Q: The target is a ProQ/FINO family protein from Candidatus Odyssella thessalonicensis, its residues written without a prefix: MTRKPLTLNPTQVQQAQTKLNQLKAYYETGQEQIAPKAPPLPKEVSKEAKQKKEQRQQQLQARKERAQSIRKALEWLQETYPHCFSKDTPKPLKKRIEKDIFEHELPFARILIRYTLAFYTRWHKYLKALIDETHRHNLQGEPVEEITETDKAYALEKLKHRKERYHARLKAKKVKPSKETL

The starting antibody Fv has heavy (H:) and light (L:) chains, each numbered sequentially: VH: EVQLLESGGGVVQPGGSLRLSCAASGFTLRFDVMNWVRQAPGRGLEWVSAISEFGGNTYYADSVKGRFTISRDNSKNTLYLQMNSLRAEDTAVYYCAKTNDDIGGILGGDDFDYWGQGTLVTVSS VL: DIVMTQSPLSLPVTPGEPASISCRSSQSVEGDYGLTKLDWYLQKPGQSPQLLIYLASERASGVPDRFSGSGSGTDFTLKISRVEAEDVGVYYCMQNVNPRPTFGQGTRLEIK

Modelled complex:
């Protein structure tokens, strides 16, 4: 395999040199020479802002569709493995349980199952089950692995942190905008 | 909206010390994993240090272990990097970056979703 | 540490044509449930890095759909279906399978 030469055409050289000079100035001053971009001119702001807004809206819609797919996959898991998955009383899961699920034909892409397991195991009730129980369970609901003290410590800290974050968000919502925003 | 702003960079002689700051707004810094990432001039990105959201557990790249200390001040919503015994190879732009842990959303990938603008540290005799 | 190896290191592209960047890890970058902890970042000249792709294939907010990520295990690819002038910069892959993130060397995308 032959490496390409590290040469640029004259236009690329000029562009690269301009960008290098900007970077050198940034390094030499220790300041953000390319600070947050200055607001575009009104015409440019309108055009760029419209394009960014449209892209953001498309991505928000895609995220909503992904969330719906995850919920459908979770319903399928509960129906298919009712002794393992529960919205009301989740059981701690066997490590790498996705491999066991993949042993059978799936009505969903494997990646969607991985996302669904990640979503499910972040639930408050799941973390609490991880703290309260002694074993992880297979697809048949049977205990197969001990939960480590490290796992329990992590889950406990995660729940404590989540509670603190929730209270911090409540305080932020109670703090109304200052008078200058009216 | 989330914003990160580094400061405290400058020129220092080998063996000297600097403390970098990263002021956070739009989120409560202590609830997230925070990182320092550096970039030597003309070089690639190198992760330097992280501080966890739980109890302030700290992690360091081998190249800085024992010389750098990551910390935070929750009352100022600010992340710090204390850099001691500085060497020429520590010359870089230093970025702070937030790890994405979207617990209330759909997925968190432990990606760095927000970066500061960077602050330049030059170690030169 | 997990070594991330990018190819090519320099990628000149004619505007409007596709580009492809490879990233290989020295070992698996799969986390819980086999989710791939592999990101792509773009650093435009004089700017901070910005997230393009996370979990190997998910586009970050505001990233155009001409960017796509794929791969699993140890082999990953970032594709740009039609390169635009604003895509110039250095592309980095990164793994973050606890506790020590590592970056690839970077791929400099430039206009011919």
């Amino acid at each position: 395999m032959t490496r390409k030469p590290l040469t640029l055409n004259p236009t690329q050289v000029q562009q690269a040199q301009t960008k290098l000079n900007q970077l050198k100035a940034y390094y030499e001053t220790g300041q953000e020479q390319i600070a947050p971009k200055a607001p575009p001119l009104p015409k440019e702001v309108s055009k760029e802002a419209k394009q960014k807004k449209e892209q953001r809206q498309q991505q928000l819609q895609a995220r909503k569709e992904r969330a719906q797919s995850i919920r459908k996959a979770l319903e399928w898991l509960q129906e298919t493995y009712p002794h393992c998955f529960s919205k009301d009383t989740p059981k701690p899961l066997k490590k790498r349980i996705e491999k066991d699920i993949f042993e059978h034909e799936l009505p969903f892409a494997r990646i969607l199952i991985r996302y669904t397991l990640a979503f499910y195991t972040r639930w408050h009730k799941y973390l609490k089950a991880l703290i309260d129980e002694t074993h992880r369970h297979n697809l048949q609901g049977e205990p197969v692995e001990e939960i480590t003290e490290t796992d329990k410590a992590y889950a406990l800290e995660k729940l404590k942190h989540r509670k603190e974050r929730y209270h911090a968000r409540l305080k932020a919502k109670k703090v109304k905008p200052s008078k200058e925003t009216l | 909206e989330v914003q990160l702003l580094e400061s405290g960079g400058g020129v220092v002689q080998p063996g000297g010390s600097l403390r970098l700051s990263c002021a956070a707004s739009g989120f409560t810094l202590r609830f997230d994993v925070m990182n320092w990432v550096r970039q030597a001039p003309g070089r690639g990105l190198e992760w330097v240090s992280a501080i966890s959201e739980f109890g302030g557990n700290t992690y360091y790249a081998d190249s800085v272990k024992g010389r750098f200390t990551i910390s935070r001040d929750n009352s100022k919503n600010t992340l710090y990097l204390q850099m001691n015994s500085l060497r020429a190879e520590d010359t870089a732009v230093y970025y702070c970056a937030k790890t994405n842990d979207d617990i209330g959303g759909i997925l968190g990938g432990d990606d760095f979703d927000y970066w500061g603008q960077g602050t330049l540290v030059t170690v030169s005799s | 540490d997990i070594v991330m190896t990018q190819s090519p290191l320099s990628l000149p592209v004619t505007p409007g044509e596709p580009a492809s960047i490879s990233c290989r890890s020295s070992q698996s970058v799969e986390g819980d449930y086999g989710l791939t902890k592999l990101d792509w970042y773009l650093q435009k000249p004089g700017q901070s890095p910005q997230l393009l792709i996370y979990l190997a294939s998910e586009r970050a907010s505001g990233v155009p759909d001409r960017f796509s990520g794929s791969g699993s295990g140890t082999d990953f690819t970032l594709k740009i279906s039609r390169v635009e002038a604003e895509d110039v910069g250095v592309y980095y892959c990164m793994q973050n399978v606890n506790p020590r993130p590592t970056f690839g060397q970077g791929t400099r995308l430039e206009i011919k």

A: All structures and binding outcomes here come from computational prediction, not measurement.

Q: For the first round, summarise what H:T99→P with L:E58→D does to binding.

A: Greatly reduced binding is predicted. In CDR-L2, L:E58 forms a salt bridge with R66 and both hydrogen-bonds to and lies against Y115, while H:T99 in CDR-H3 has no lasting contact. The variant cannot be placed reliably. Aspartate may be too short, or proline may distort its loop.

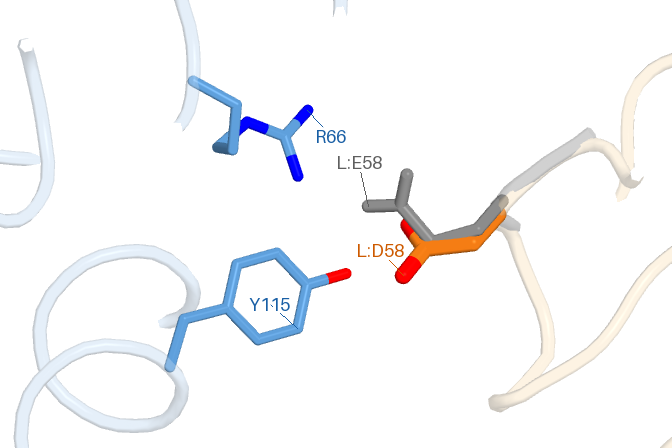
L:E58→D is overlaid on the earlier pose, with the old side chain gray, the new one orange and target R66 and Y115 blue. The close-ups each come from a single predicted structure, whose polar contacts are dashed; only those that persist from model to model count as bonds in the text.

Q: Weaker or stronger: the binder with L:L35→S and L:E58→Y?

A: Much weaker, by prediction, with no dependable pose. Serine probably gives up the packing of L:L35, in CDR-L1, against R114 and Y115, and tyrosine lacks the charge that pairs with R66.

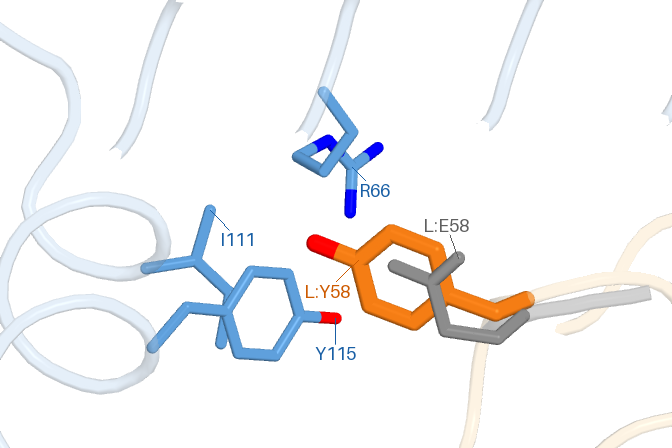
L:E58→Y is overlaid on the earlier pose beside target R66, I111 and Y115.

Q: Where does H:F54→I with L:Y33→W stand relative to the start?

A: Far ahead in predicted binding, and it becomes the working design. In CDR-L1, tryptophan keeps tyrosine's packing against L117, A118 and T121, its hydrogen bond to T121 and its backbone hydrogen bond to R114. It also reaches L93 and I97, so the larger ring plausibly fills this hydrophobic patch better. In CDR-H2, H:F54 rests against E157, K158 and H161, whereas isoleucine has no stable contact in the shifted pose. Neither substitution can be credited alone.

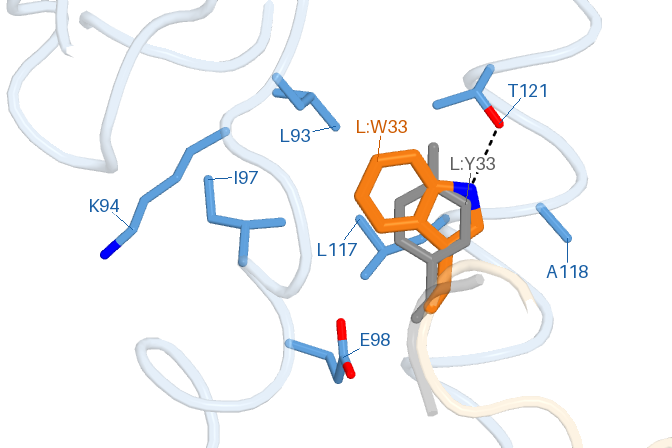
L:Y33→W is shown among target L93, I97, L117, A118 and T121.

Q: What is the binding consequence of H:D101→T with L:L35→M?

A: Reduced binding is predicted. H:D101 has no lasting contact in the working design, nor does its replacement, and methionine meets R114 and Y115 as leucine does. The pose moves, with L:S61 replacing L:G62 in hydrogen-bonding to Q59. These contacts do not explain the decline.

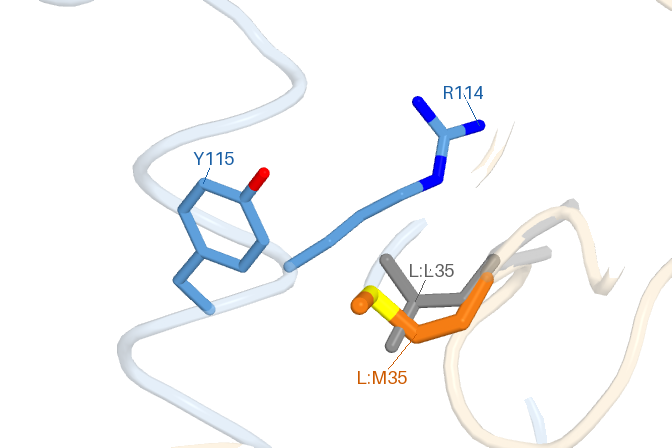
L:L35→M is shown by target R114 and Y115, with the old binder overlaid on the new pose.

Q: Is binding weaker or stronger with H:G104→D and L:G34→F?

A: Much weaker in the prediction, which finds no reliable placement. H:G104 only grazes R63, but L:G34 makes backbone hydrogen bonds to E98 and R114. A phenyl ring may crowd that close approach, and losing either glycine could restrict its loop.

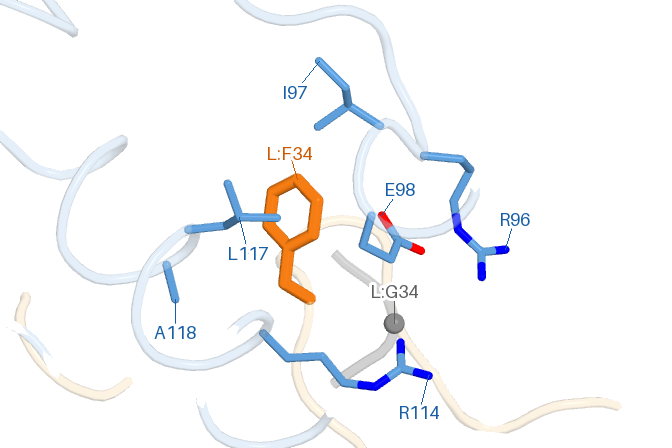
L:G34→F is overlaid on the earlier pose near target R96, E98 and R114.

Q: Where does L:W33→Y with L:L35→N stand against the working design?

A: Far behind, as modelled, and its pose is uncertain. Tyrosine presumably surrenders the reach to L93 and I97, while polar asparagine seems a poor replacement for leucine against R114 and Y115.

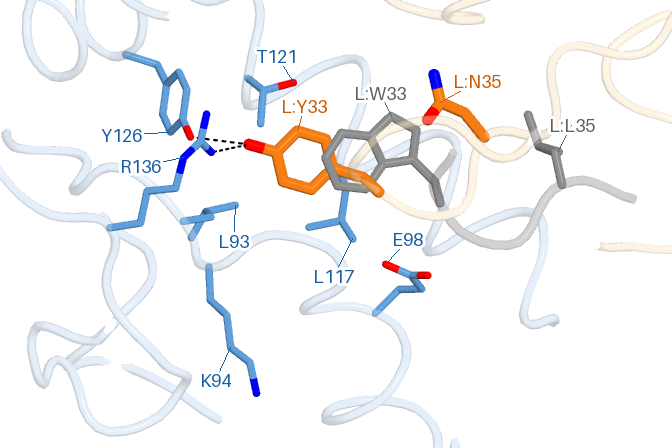
L:W33→Y and L:L35→N are shown with target L93, K94, E98, L117 and T121.

Q: Summarise the effect of H:N100→S with H:I106→P.

A: Enhanced binding is predicted, and both CDR-H3 substitutions join the working design. H:I106 lies against I70 and F119; proline sits against A118 and F119 and makes a backbone hydrogen bond to R122. As the pose adjusts, H:D102 gains packing with R122 and a salt bridge to K158, and H:I103 meets R162. Proline's ring may hold the loop in a shape suited to this basic surface. Neither H:N100 nor H:S100 makes a stable contact, though serine could help indirectly.

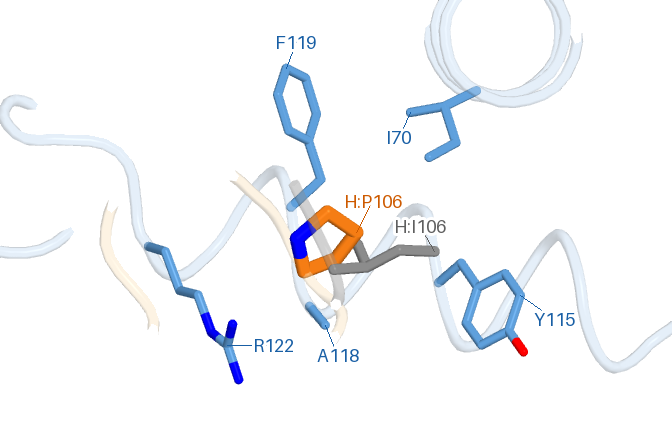
H:I106→P is shown by target I70, A118, F119 and R122, with the old binder overlaid on the new pose.

Q: Weaker or stronger: H:I54→F with H:P106→I?

A: Much weaker, the prediction says. H:I54 by now touches E157 and H161, and phenylalanine adds E164. H:I106 lies against R66, A67, I70 and F119 but lacks the backbone bond to R122. H:G108 also loses its bond to R122, and H:D102 leaves R122 and K158. The new packing, including H:E89 against target L6, apparently cannot replace that network.

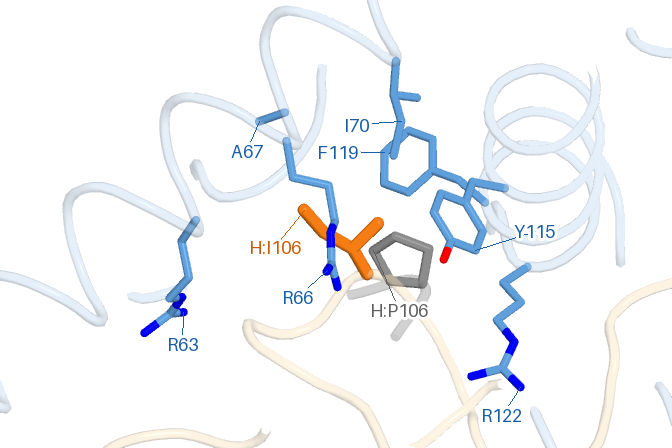
H:P106→I is shown with target R66, A67, I70, F119 and R122.

Q: Where does H:I54→F stand when paired with H:G109→E?

A: Behind the working design in computed binding. Phenylalanine keeps H161 and trades E157 for E164. Glutamate gives a previously unengaged CDR-H3 position a salt bridge to K158, and the light chain gains contacts with R66, Y115 and Q59. However, the shifted pose separates H:D102 from K158 and R122, and H:R30 from E164. The new salt bridge may simply displace an existing one.

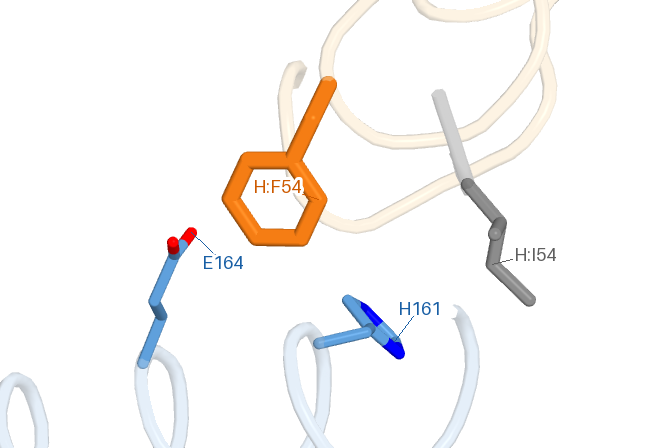
H:I54→F is shown by target H161 and E164, with the old binder overlaid on the new pose.

Q: What do L:W33→N and L:E58→D do to binding?

A: They are predicted to reduce it sharply, leaving no trustworthy pose. Asparagine is unlikely to cover tryptophan's hydrophobic patch, and aspartate keeps the charge but may fall short of R66 and Y115.

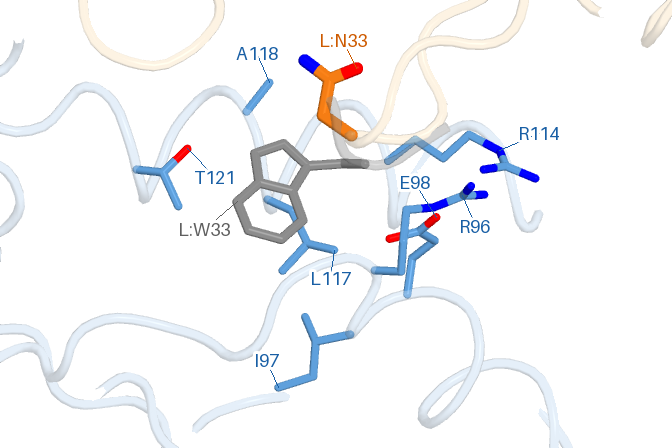
L:W33→N is overlaid on the earlier pose near target I97, L117, A118 and T121.

Q: Weaker or stronger: H:D32→K with L:G34→S?

A: Much weaker, as computed. In CDR-H1, H:D32 pairs with R165, whereas lysine reverses the charge and finds no lasting partner. Serine replaces glycine's backbone bond to R114 with packing there and a hydrogen bond to E98. The pose shifts: H:I54 gains E164, but H:D102 leaves R122 and L:W33 loses its backbone bond to R114. Either substitution could be responsible.

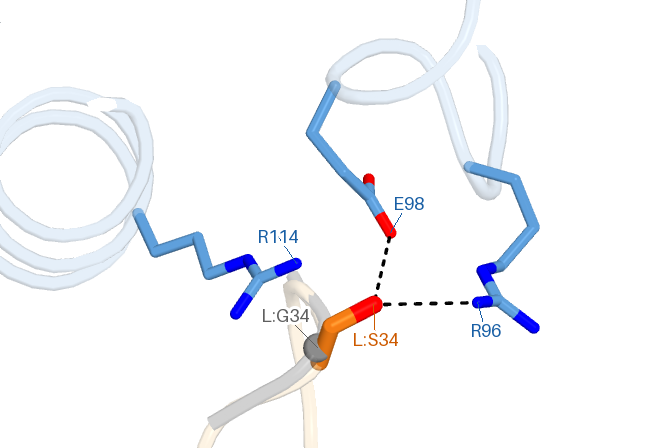
L:G34→S is shown with target R96, E98 and R114.

Q: How does H:G55→F with L:R59→Q compare with the working design?

A: It is predicted to fall behind. Phenylalanine meets E157 and K160, where glycine has no stable contact. L:R59 only brushes target Q59, while glutamine hydrogen-bonds to it and makes a backbone bond to R63. Yet the altered pose puts H:E53 near the like-charged E157 and takes H:D102 off R122, which may outweigh those gains.

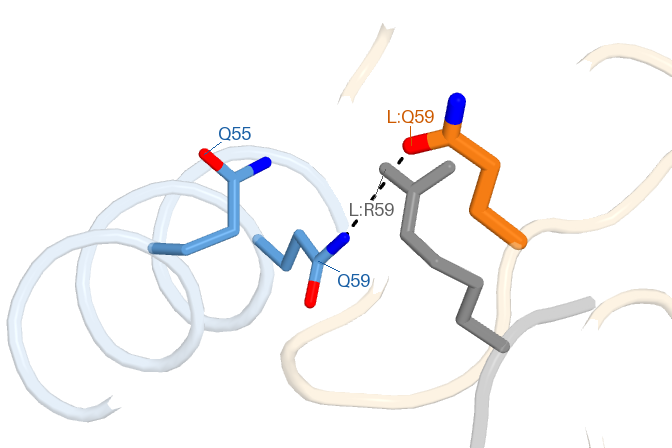
L:R59→Q is shown with target Q55 and Q59.

Q: Summarise the result of another round with L:W33→Y and L:L35→N.

A: Greatly reduced binding is predicted again, with no reliable placement. The revised CDR-H3 apparently cannot compensate for a smaller ring by L93 and I97 combined with a polar residue by R114 and Y115.

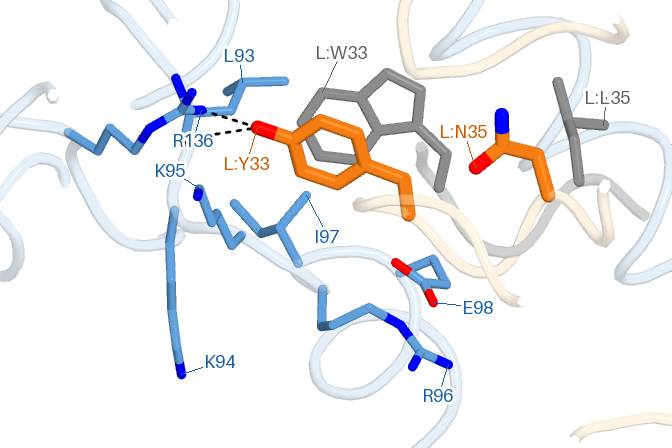
L:W33→Y and L:L35→N are shown with target L93 through E98 and R136.

Q: Weaker or stronger: H:G26→Y with H:R30→N?

A: Much weaker in the model, and the binder adopts a different pose. In CDR-H1, H:R30 forms a salt bridge with E164, while neutral asparagine holds no contact. Neither H:G26 nor H:Y26 steadily engages the target. The lost charge pair is a plausible cause, though tyrosine may also reshape the loop.

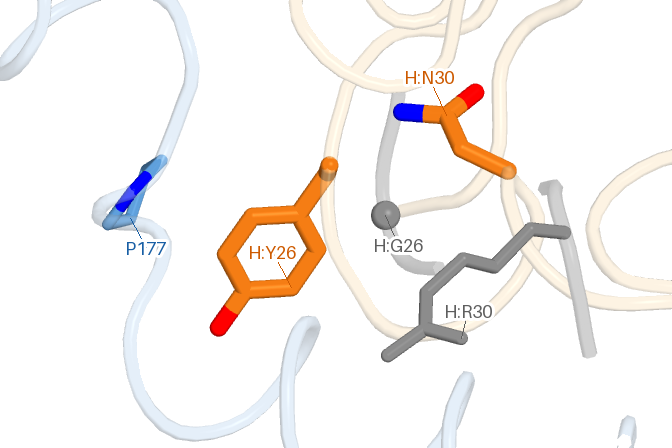
H:R30→N and H:G26→Y are shown with target P177, with the old binder overlaid on the new pose.

Q: Where does H:G108→W with L:A60→K stand?

A: Far behind the working design, by prediction. Tryptophan leans against R122 in place of glycine's backbone hydrogen bond, and lysine, like alanine, only skims Q59. In the shifted pose, L:L55 gains Y115 and L:S61 gains Q59, but H:D102 loses R122 and K158, and H:L107 leaves Y115. The bulky ring may be unseating CDR-H3.

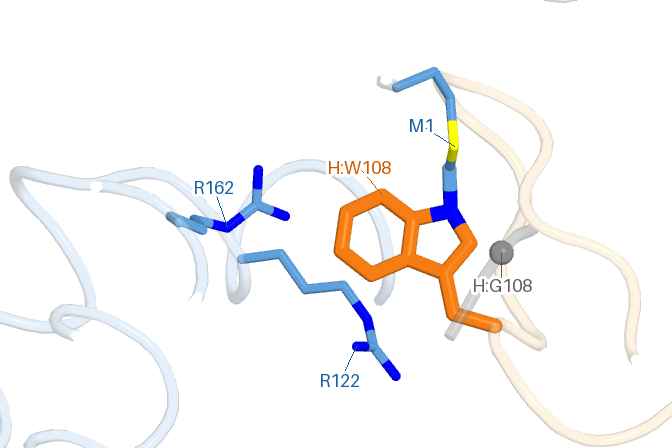
H:G108→W is shown with target M1, R122 and R162.

Q: What is the binding consequence of L:E30→Q with L:R59→Q?

A: Essentially unaltered binding is predicted, so the working design stays. The pose shifts, and the salt bridge from L:E30 to R96 gives way to glancing contact with R96 and R114, while L:Q59 hydrogen-bonds to target Q59. The changes may cancel, or each may matter little.

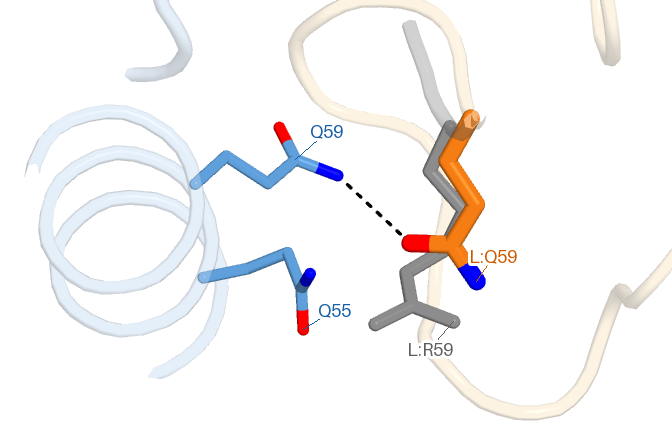
L:R59→Q is shown beside target Q55 and Q59.

Q: Which design is best overall?

A: The one carrying H:F54→I, H:N100→S, H:I106→P and L:Y33→W. Its predicted binding is far better than the start's, and its interface is modelled with confidence. Its sequence is: VH: EVQLLESGGGVVQPGGSLRLSCAASGFTLRFDVMNWVRQAPGRGLEWVSAISEIGGNTYYADSVKGRFTISRDNSKNTLYLQMNSLRAEDTAVYYCAKTSDDIGGPLGGDDFDYWGQGTLVTVSS VL: DIVMTQSPLSLPVTPGEPASISCRSSQSVEGDWGLTKLDWYLQKPGQSPQLLIYLASERASGVPDRFSGSGSGTDFTLKISRVEAEDVGVYYCMQNVNPRPTFGQGTRLEIK

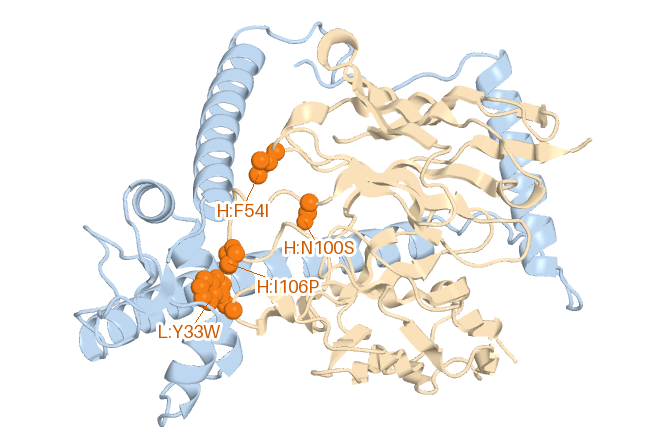
The final complex shows the target in pale blue, the binder in pale orange and the substituted side chains as orange spheres.

Q: What does this target want from a binder?

A: On the light chain, the predictions favor a large aromatic at L:W33 for the patch around L93, I97 and L117, glycine at L:G34 beside R114, a hydrophobic L:L35 against Y115, and a long acidic side chain at L:E58 for R66. The charge at L:E30 seems more negotiable.

On the heavy chain, they favor complementary charges: H:R30 for E164, H:D32 and H:D101 for R165, and H:E53 and H:D102 for K158. H:F31, H:I54, H:I103 and H:L107 supply hydrophobic packing, while rigid H:P106 and small H:G108 offer backbone hydrogen bonds to R122.

Because the substitutions come in pairs, individual preferences remain inferences. Still, the predictions argue against replacing the contacting glycines with bulky residues, making the hydrophobic CDR-L1 positions polar, removing or reversing the CDR-H1 charges, and adding contacts at the cost of CDR-H3's hold on R122 and K158.